Engineer: How does a small protein grip a site made of nonpolar helix faces and a strand whose backbone needs hydrogen-bond partners? The target is a short chain dehydrogenase from Actinomycetota: MNTLGAMNGTLAALDLMRAQGRGHVLNVVSLAGLIAAPGETVYAASKHALLAFSLGTLADLRMAGLRGVHVSCLCPDGIWTPMLHDRLDDPGALASFTGTLLTPERVAARAARLARRPRPVVSVPRWRGAQVRLLDAFPRLALALTPLIRAAGQAGQRRQRRRAGPDPGGRRL

The starting binder has 74 residues: DKKYYKEYYEAQLDYQKTKDIDKFEKFLKKMNKDKDKNPFAFSKGDIKIIKSFLKAVAKGKPVYINVDLEDFKN

Structure prediction before any mutation:
């Protein structure tokens, strides 16, 4: 559903930007748009679709000669939010805890840099983007590493449970 | 419904021209009143996050940001 919302929003914005010959659409995707996320299969599929839609749209703009119109994908790692806090005990969320947990402010800061200097795809942090893209190139290896990914995610969930306390009703980083 | 997507796009552009974050927040809350018809359901937490993104990008060239609020919800 939300991937369709971003696609429809992009199309609506592009109708106006084509007439102006300038504009920039920034789609917040996810590392899950670059690699499969165990336990988050539908989410990862939707983010892969948004990434493919965004890059295909950018390519179409370039072939049409609309070089002043940009489409960018921002692909952050896990973001520490109330939603993720409420999933500390959910095995289906473990992939979000395997890497860098980011504040929304840090992701917004990278979005600001991307708005000034458009690029097709940017990961936050960059090293996680490189890591997941390398692993995605070797799917048999990625599948063999699933137990390690599960253990890392479970360890990340345990660490954040200790920081959040025994159900304080609020969310903390 | 393309009307809601166009209105959201125009609201983001208006903020980037006027820098009036309170006006933009009123728009988001208005969108929430029509929850069953509008494709954007914004919690108070969602509104805070969207405001943070728009403030961060407001100093540069206009940009339209699609934030899939599943990344920031709950």
């Amino acid at each position: 559903m939300n991937t369709l919302g971003a696609m429809n929003g992009t199309l609506a914005a592009l109708d106006l930007m084509r007439a102006q010959g300038r504009g920039h659409v920034l789609n917040v995707v996810s590392l899950a748009g670059l690699i499969a996320a165990p336990g988050e299969t539908v989410y990862a599929a939707s983010k892969h679709a948004l990434l493919a839609f965004s890059l295909g749209t950018l390519a179409d703009l370039r072939m049409a000669g609309l070089r002043g119109v940009h489409v960018s994908c921002l692909c952050p790692d896990g973001i520490w939010t109330p939603m993720l806090h409420d999933r500390l005990d959910d095995p289906g969320a473990l992939a979000s805890f395997t890497g860098t947990l980011l504040t929304p402010e840090r992701v917004a800061a990278r979005a600001a840099r991307l708005a000034r200097r458009p690029r097709p795809v940017v990961s936050v942090p960059r090293w996680r983007g490189a890591q997941v893209r390398l692993l995605d190139a070797f799917p048999r290896l990625a599948l063999a590493l699933t137990p390690l990914i599960r253990a890392a995610g479970q360890a990340g969930q345990r660490r954040q449970r200790r920081r959040a306390g025994p159900d304080p009703g609020g969310r903390r980083l | 419904d393309k009307k809601y997507y166009k209105e959201y796009y125009e609201a983001q552009l208006d903020y980037q021209k006027t820098k009036d974050i309170d006006k933009f927040e009123k728009f988001l809350k208005k969108m929430n009143k029509d929850k069953d018809k509008n494709p954007f359901a914004f919690s108070k937490g969602d509104i805070k996050i969207i405001k943070s993104f728009l403030k961060a990008v407001a100093k540069g060239k206009p940009v339209y940001i699609n934030v899939d609020l599943e990344d920031f919800k709950n």

Analyst: It lays helix 1 and helix 3 against target helices, and pairs its own strand with the target's around Leu26. Every structure and binding effect here is computed, not measured. Each candidate carries substitutions in the incumbent, the best binder so far, and is compared with it.

Engineer: Does the candidate with Tyr64 to Gln and Asn74 to Asp represent an improvement in binding?

Analyst: No, a predicted regression. Tyr64 covers target Gly9, Ala13 and Val25 and pairs with the backbone of His24 and Leu26. Gln64, in a different binding arrangement, bonds to target Ala6, Thr10 and Asn27 but loses that pairing, probably a poor trade. Position 74 contributes little either way.

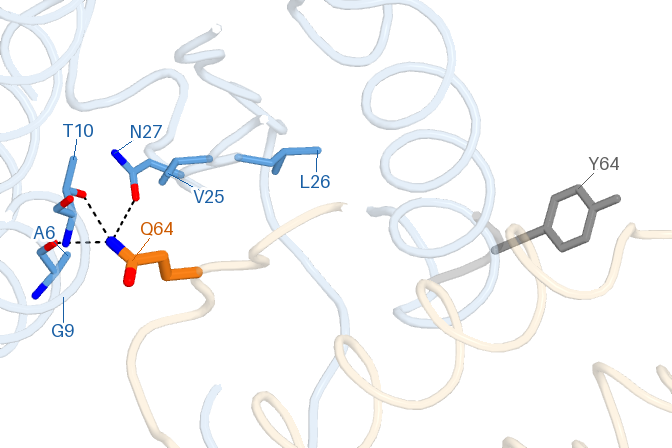
Tyr64 to Gln near target Gly9, Thr10 and Asn27, with the old binder overlaid on the new arrangement: old side chain gray, new orange, target residues blue. Dashes in these pictures mark polar contacts in a single prediction; the text goes by what most predictions agree on, which may be fewer bonds.

Engineer: How do Ile49 to Glu, Val63 to Gly and Asp68 to Arg affect recognition?

Analyst: Predicted recognition suffers badly, with no reliable placement of the binder. Ile49 normally touches target Pro104, Val63 meets His24 and Ala115, and Asp68 bonds to Asn2. Any of these could be the costly loss.

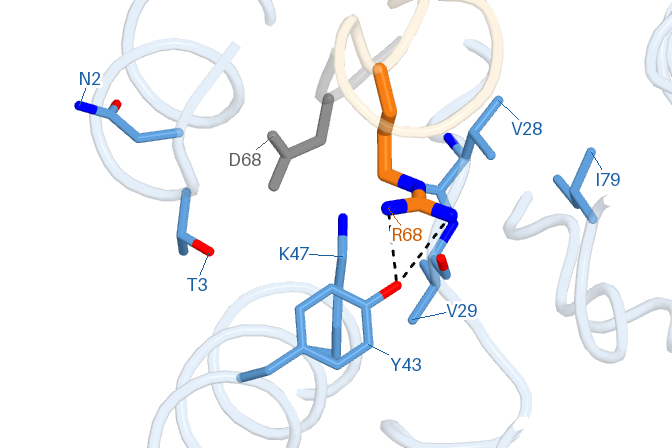
Asp68 to Arg, with target Asn2, Tyr43 and Lys47.

Engineer: Do Asp1 to Leu, Lys61 to Leu and Ile65 to Leu cost us anything?

Analyst: No, modelled binding holds, and the incumbent stays. Positions 1 and 61 make no lasting contact, and Leu65 rests against target Leu26 as isoleucine does.

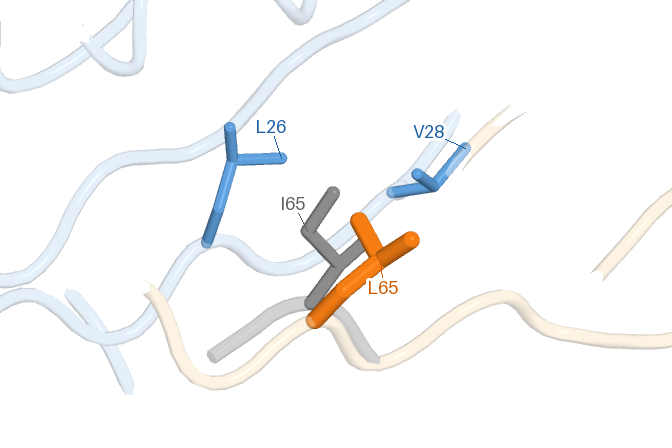
Ile65 to Leu beside target Leu26 and Val28.

Engineer: Determine whether binding rises after Lys6 to Val, Ile65 to Leu and Val67 to Phe.

Analyst: No, it falls sharply in the prediction, and the binder's position becomes uncertain. Leu65 was just tolerated and Lys6 only grazes target Ala12, so I suspect phenylalanine is too bulky where Val67 meets target Val28.

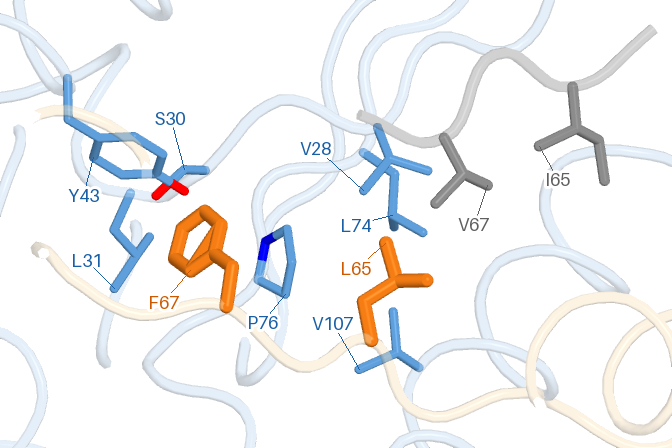
Ile65 to Leu and Val67 to Phe, overlaid on the earlier arrangement near target Val28 and Leu74.

Engineer: How would you describe the impact of Ser52 to Leu, Lys61 to Leu and Asp71 to Glu?

Analyst: Positive, by prediction, and all three enter the incumbent. Ser52 scarcely reaches the target, whereas Leu52 lies against Pro104, Glu105 and Ala108, plausibly burying more nonpolar surface. Glu71 trades a salt bridge with target Lys47 for a hydrogen bond to Tyr43, while Leu61 stays free. The credit cannot be divided.

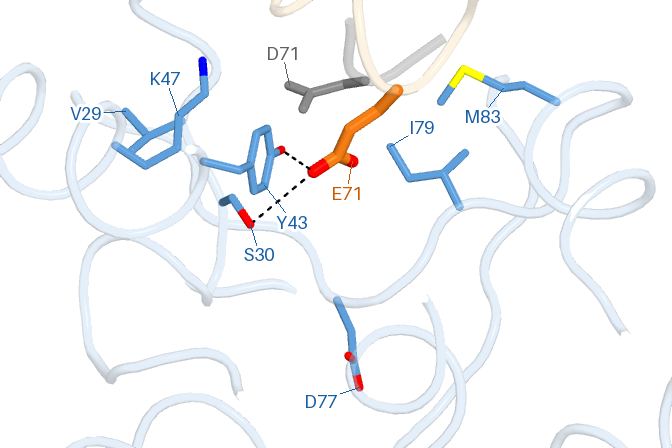
Asp71 to Glu, with target Tyr43 and Lys47.

Engineer: Are Lys2 to Asn, Tyr5 to Val and Lys6 to Gln expected to increase affinity?

Analyst: No, a decrease is expected. Helix 1 loses Lys2's salt bridge with target Asp15 and Lys6's contact with Leu16. Val5 reaches target Gly9 and Ala12, but no longer Gly5 and Asn8, and the binder shifts. A broad ring probably covers that glycine-rich face better.

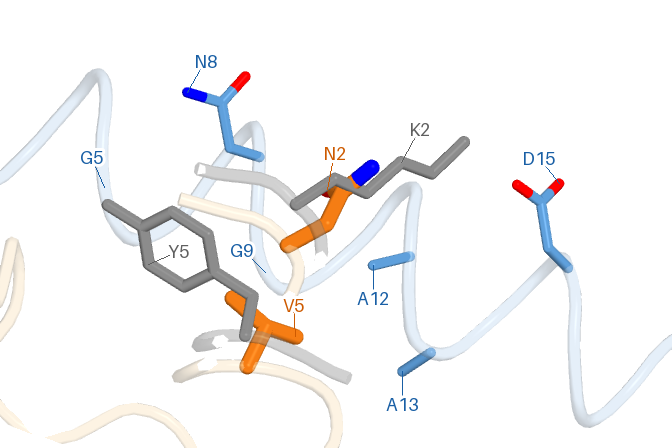
Tyr5 to Val and Lys2 to Asn along target Gly5, Gly9 and Asp15.

Engineer: Is Phe40 to Tyr with Tyr64 to Arg an improvement?

Analyst: No, a large predicted regression. Position 40 still touches target Met1. Arg64 keeps the strand pairing but loses target Gly9 and brings charge to a nonpolar patch, which suggests that the ring itself matters.

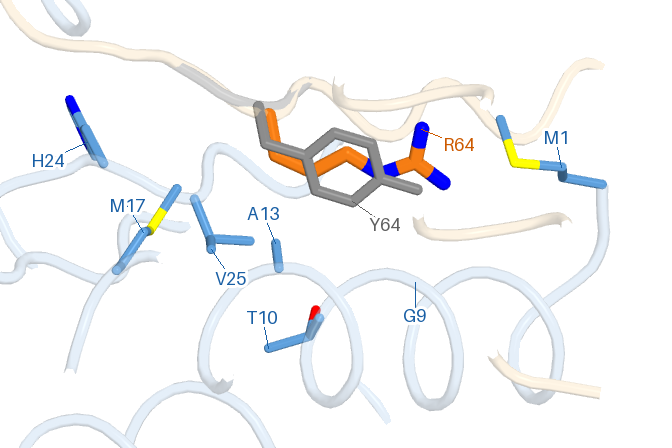
Tyr64 to Arg among target Gly9, Ala13 and Val25.

Engineer: What happens to recognition with Phe53 to Tyr, Pro62 to Ile and Asp68 to Ala?

Analyst: It suffers greatly in the prediction, leaving no dependable complex. Phe53 sits among target Val28, Val107, Ala108 and Ala111, where a hydroxyl may lack a partner. The candidate also removes Asp68's salt bridge with target Lys47 and replaces a proline whose backbone bonds to His24.

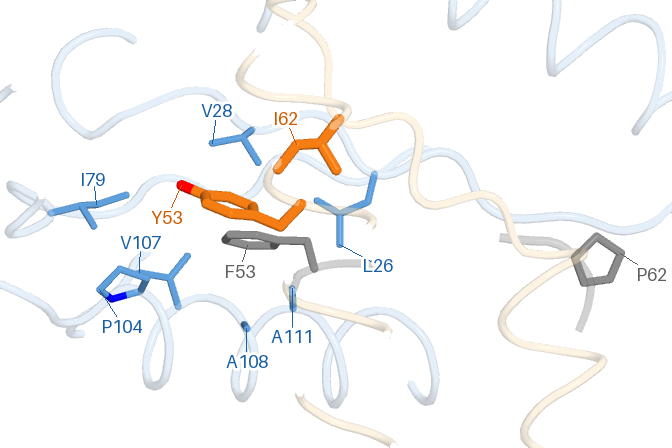
Phe53 to Tyr and Pro62 to Ile, with target Val28, Val107 and Ala111.

Engineer: Do Asn66 to Asp and Glu71 to Gln cost us binding?

Analyst: Yes, a great deal is predicted to go, and no trustworthy placement remains. Asn66 bonds to target Thr10 and Asn27; aspartate would lose the amide donor and add charge there. That seems likelier to hurt than Gln71, which could in principle still bond to target Tyr43.

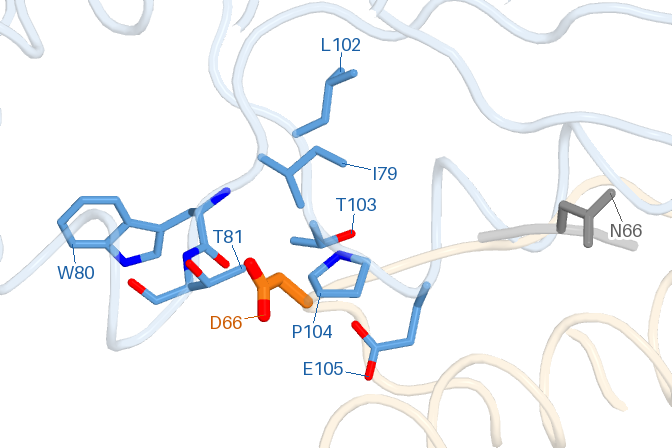
Asn66 to Asp, overlaid on the earlier arrangement, with target Ile79, Trp80 and Pro104.

Engineer: Does binding rise after Val57 to Ala and Tyr64 to Gly?

Analyst: No, predicted binding falls steeply, without a convincing docking position. Both substitutions remove nonpolar bulk, from target Ala111 and Ala115 and from Gly9, Ala13 and Val25 respectively. Glycine may also loosen the binder's strand.

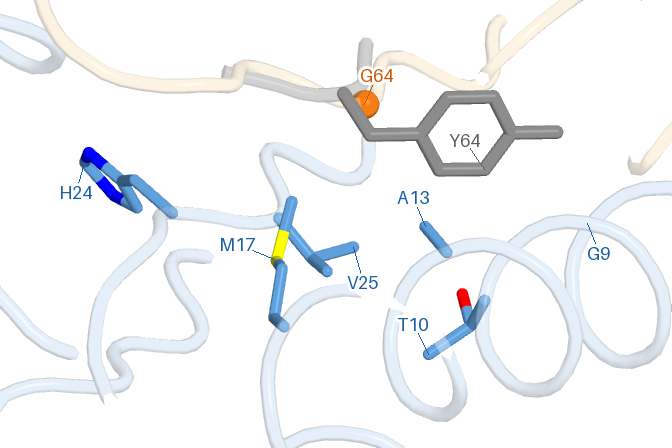
Tyr64 to Gly beside target Gly9, Ala13 and Val25.

Engineer: What is the impact of Glu70 to Lys and Glu71 to Asp?

Analyst: Positive, according to the prediction, so this becomes the incumbent. Lys70 leans on target Tyr43, where glutamate only brushed Met83. Asp71 keeps the Tyr43 hydrogen bond, touches Val28 and takes over the Lys47 salt bridge from binder Asp68. The shorter acid may fit better here, though its effect is not isolated.

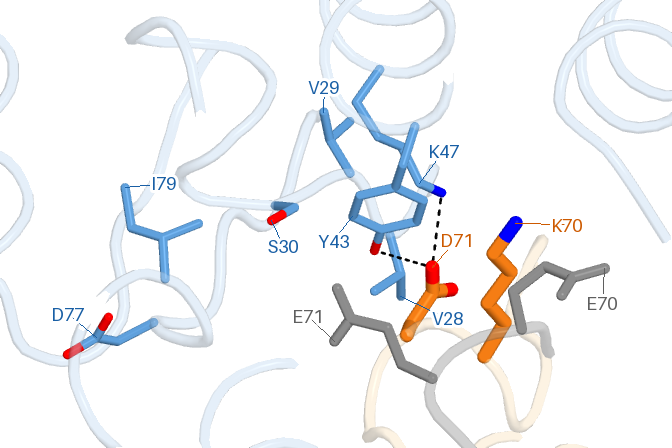
Glu71 to Asp and Glu70 to Lys near target Val28, Tyr43 and Lys47.

Engineer: Should Val63 to Ile, Asp71 to Glu and Phe72 to Glu increase affinity?

Analyst: No, little change is expected, and the incumbent stays. Glu71 loses the bonds to target Tyr43 and Lys47, and Glu72 leaves Pro104 and Val107. Ile63 adds target Leu26, while binder Leu61 and Pro62 reach Arg22, perhaps compensating.

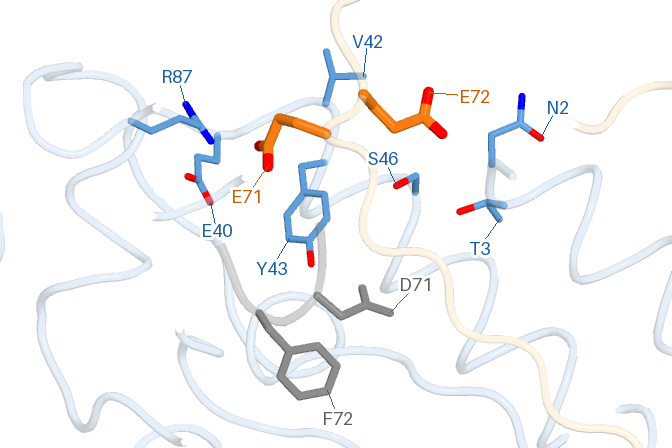
Asp71 to Glu and Phe72 to Glu, the old binder overlaid on the new arrangement, with target Tyr43 and Arg87.

Engineer: Do Lys6 to Arg, Tyr8 to Asp and Ile49 to Arg make an improvement?

Analyst: No, a large predicted regression. Arg6 retains target Leu16, Asp8 leaves Met1, and Arg49 only skims Pro104, which isoleucine sits against. Both charged replacements of Ile49 accompany heavy losses, suggesting a nonpolar preference.

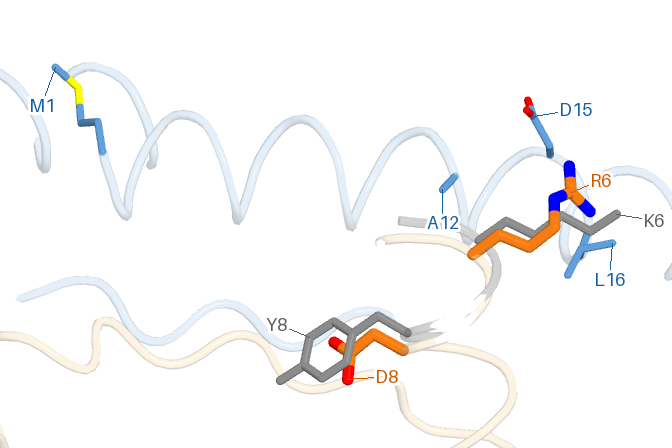
Lys6 to Arg and Tyr8 to Asp near target Met1, Asp15 and Leu16.

Engineer: Help me understand the effect of Tyr8 to Phe, Tyr9 to Ala and Glu10 to Lys on recognition.

Analyst: Predicted recognition is essentially the same, so none is kept. Phe8 leaves target Met1 and position 10 stays marginal. Ala9 gives up target Leu16 and Met17 but touches Ala12 and Ala13, while binder Leu13 moves onto Leu16, possibly filling in.

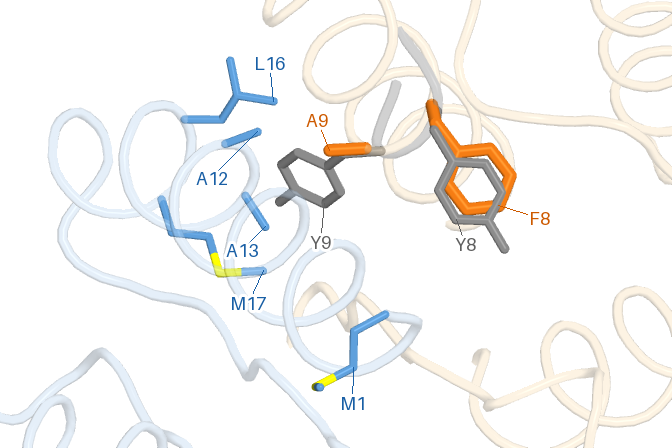
Tyr9 to Ala and Tyr8 to Phe, with target Met1, Ala13 and Leu16.

Engineer: Is there a cost to Tyr8 to Arg, Ile65 to Leu and Lys70 to Glu?

Analyst: No, predicted binding gains, and this candidate becomes the incumbent. Arg8 leaves target Met1, Leu65 keeps Leu26, and Glu70 bonds through backbone to Tyr43. Elsewhere, binder Tyr9 bonds to target Gln20 and Leu61 settles against Arg22 and Gly23. The substituted residues' own contacts do not clearly explain the gain.

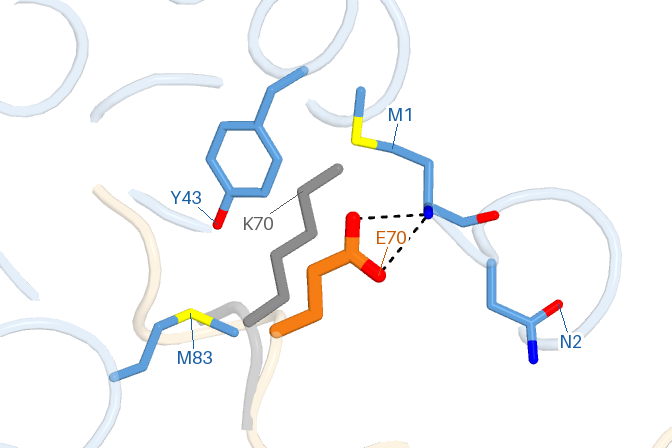
Lys70 to Glu near target Tyr43 and Met83.

Engineer: Determine whether binding rises with Phe53 to Met, Val57 to Leu and Leu61 to Val.

Analyst: No, it is predicted to fall a long way. Met53 loses target Ala111, Leu57 hardly reaches Ala111 and Ala115, and Val61 keeps Gly23 but loses Arg22 and His24. All remain nonpolar, so shape probably matters too.

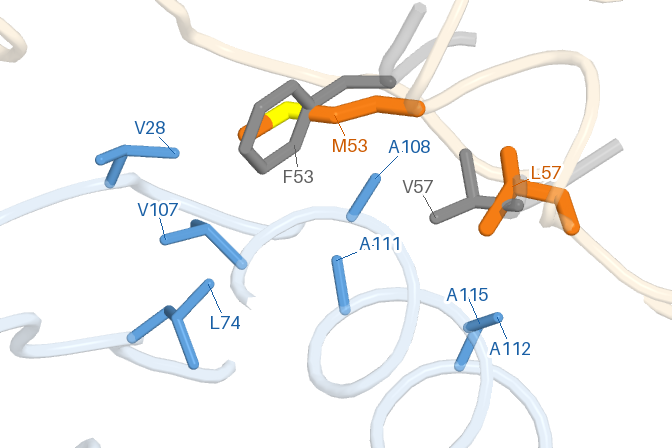
Phe53 to Met and Val57 to Leu facing target Val107, Ala111 and Ala115.

Engineer: How would you describe the impact of Tyr9 to Ala, Leu61 to Glu and Tyr64 to Asn?

Analyst: Strongly negative in the prediction, with no credible bound arrangement. Ala9 was tolerated earlier, so suspicion falls on losing Tyr64's cover of target Gly9 and Ala13, or Leu61's contact with Arg22, Gly23 and His24.

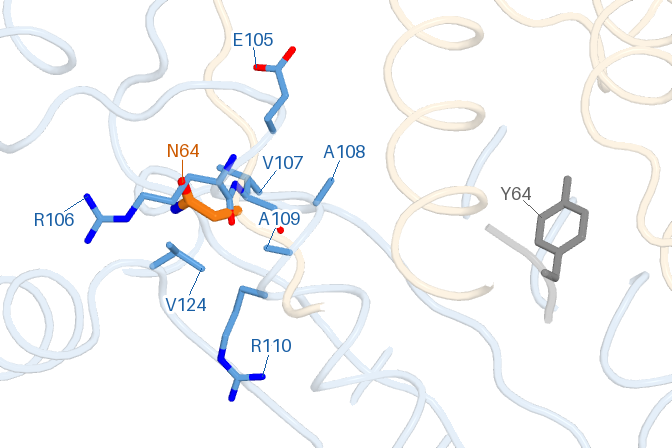
Tyr64 to Asn, overlaid on the earlier arrangement, with target Glu105, Arg106 and Val107.

Engineer: Are Asn66 to Leu, Asp71 to Tyr and Asn74 to Arg expected to increase affinity?

Analyst: No, a large decrease is expected. Leu66 cannot make asparagine's side-chain bonds, and the strand slips: position 66 pairs with target His24 and Leu26 instead of Leu26 and Val28. Tyr71 loses the Lys47 salt bridge. Arg74 trades target Ser30, Glu40 and Tyr43 for a salt bridge with Asp86, apparently too little compensation.

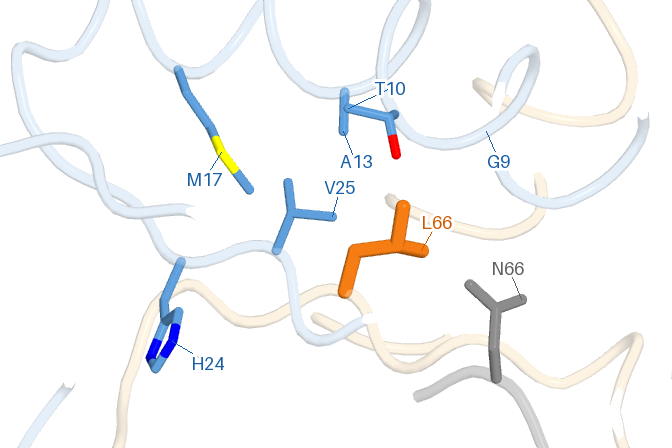
Asn66 to Leu, the old binder overlaid on the new arrangement, near target Gly9, Ala13 and His24.

Engineer: Which design comes out best?

Analyst: The incumbent, with a confidently modelled interface and far better predicted binding than the start. Its net substitutions are Tyr8 to Arg, Ser52 to Leu, Lys61 to Leu and Ile65 to Leu: DKKYYKERYEAQLDYQKTKDIDKFEKFLKKMNKDKDKNPFAFSKGDIKIIKLFLKAVAKGLPVYLNVDLEDFKN

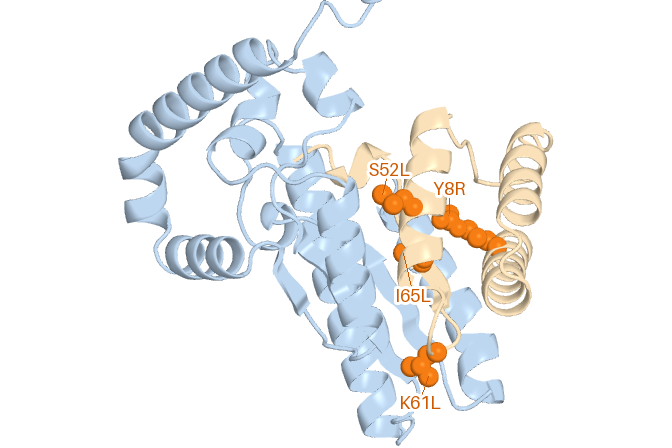
The final complex, target pale blue and binder pale orange, with side chains that differ from the start as orange spheres.

Engineer: What does this target want from a binder?

Analyst: With the caution that substitutions always come in groups, the predictions favor a strand paired along target His24, Leu26 and Val28. It carries Tyr64 over target Gly9 and Ala13, leucine or isoleucine at 65, the Asn66 amide beside target Asn27, and a compact Val67.

On helix 3 they favor well-fitted nonpolar side chains, Ile49, Leu52, Phe53 and Val57, along the target helix from Pro104 to Ala115. Tyr5 covers target Gly5 and Gly9, Leu61 lies by Arg22, and Asp71 complements Lys47, although glutamate can serve at 71. Binder Tyr9 and Phe72 appear more negotiable.

The predictions argue against removing the ring at 64 or the amide at 66, placing charge at 49, enlarging 67, or reshaping 53 and 57.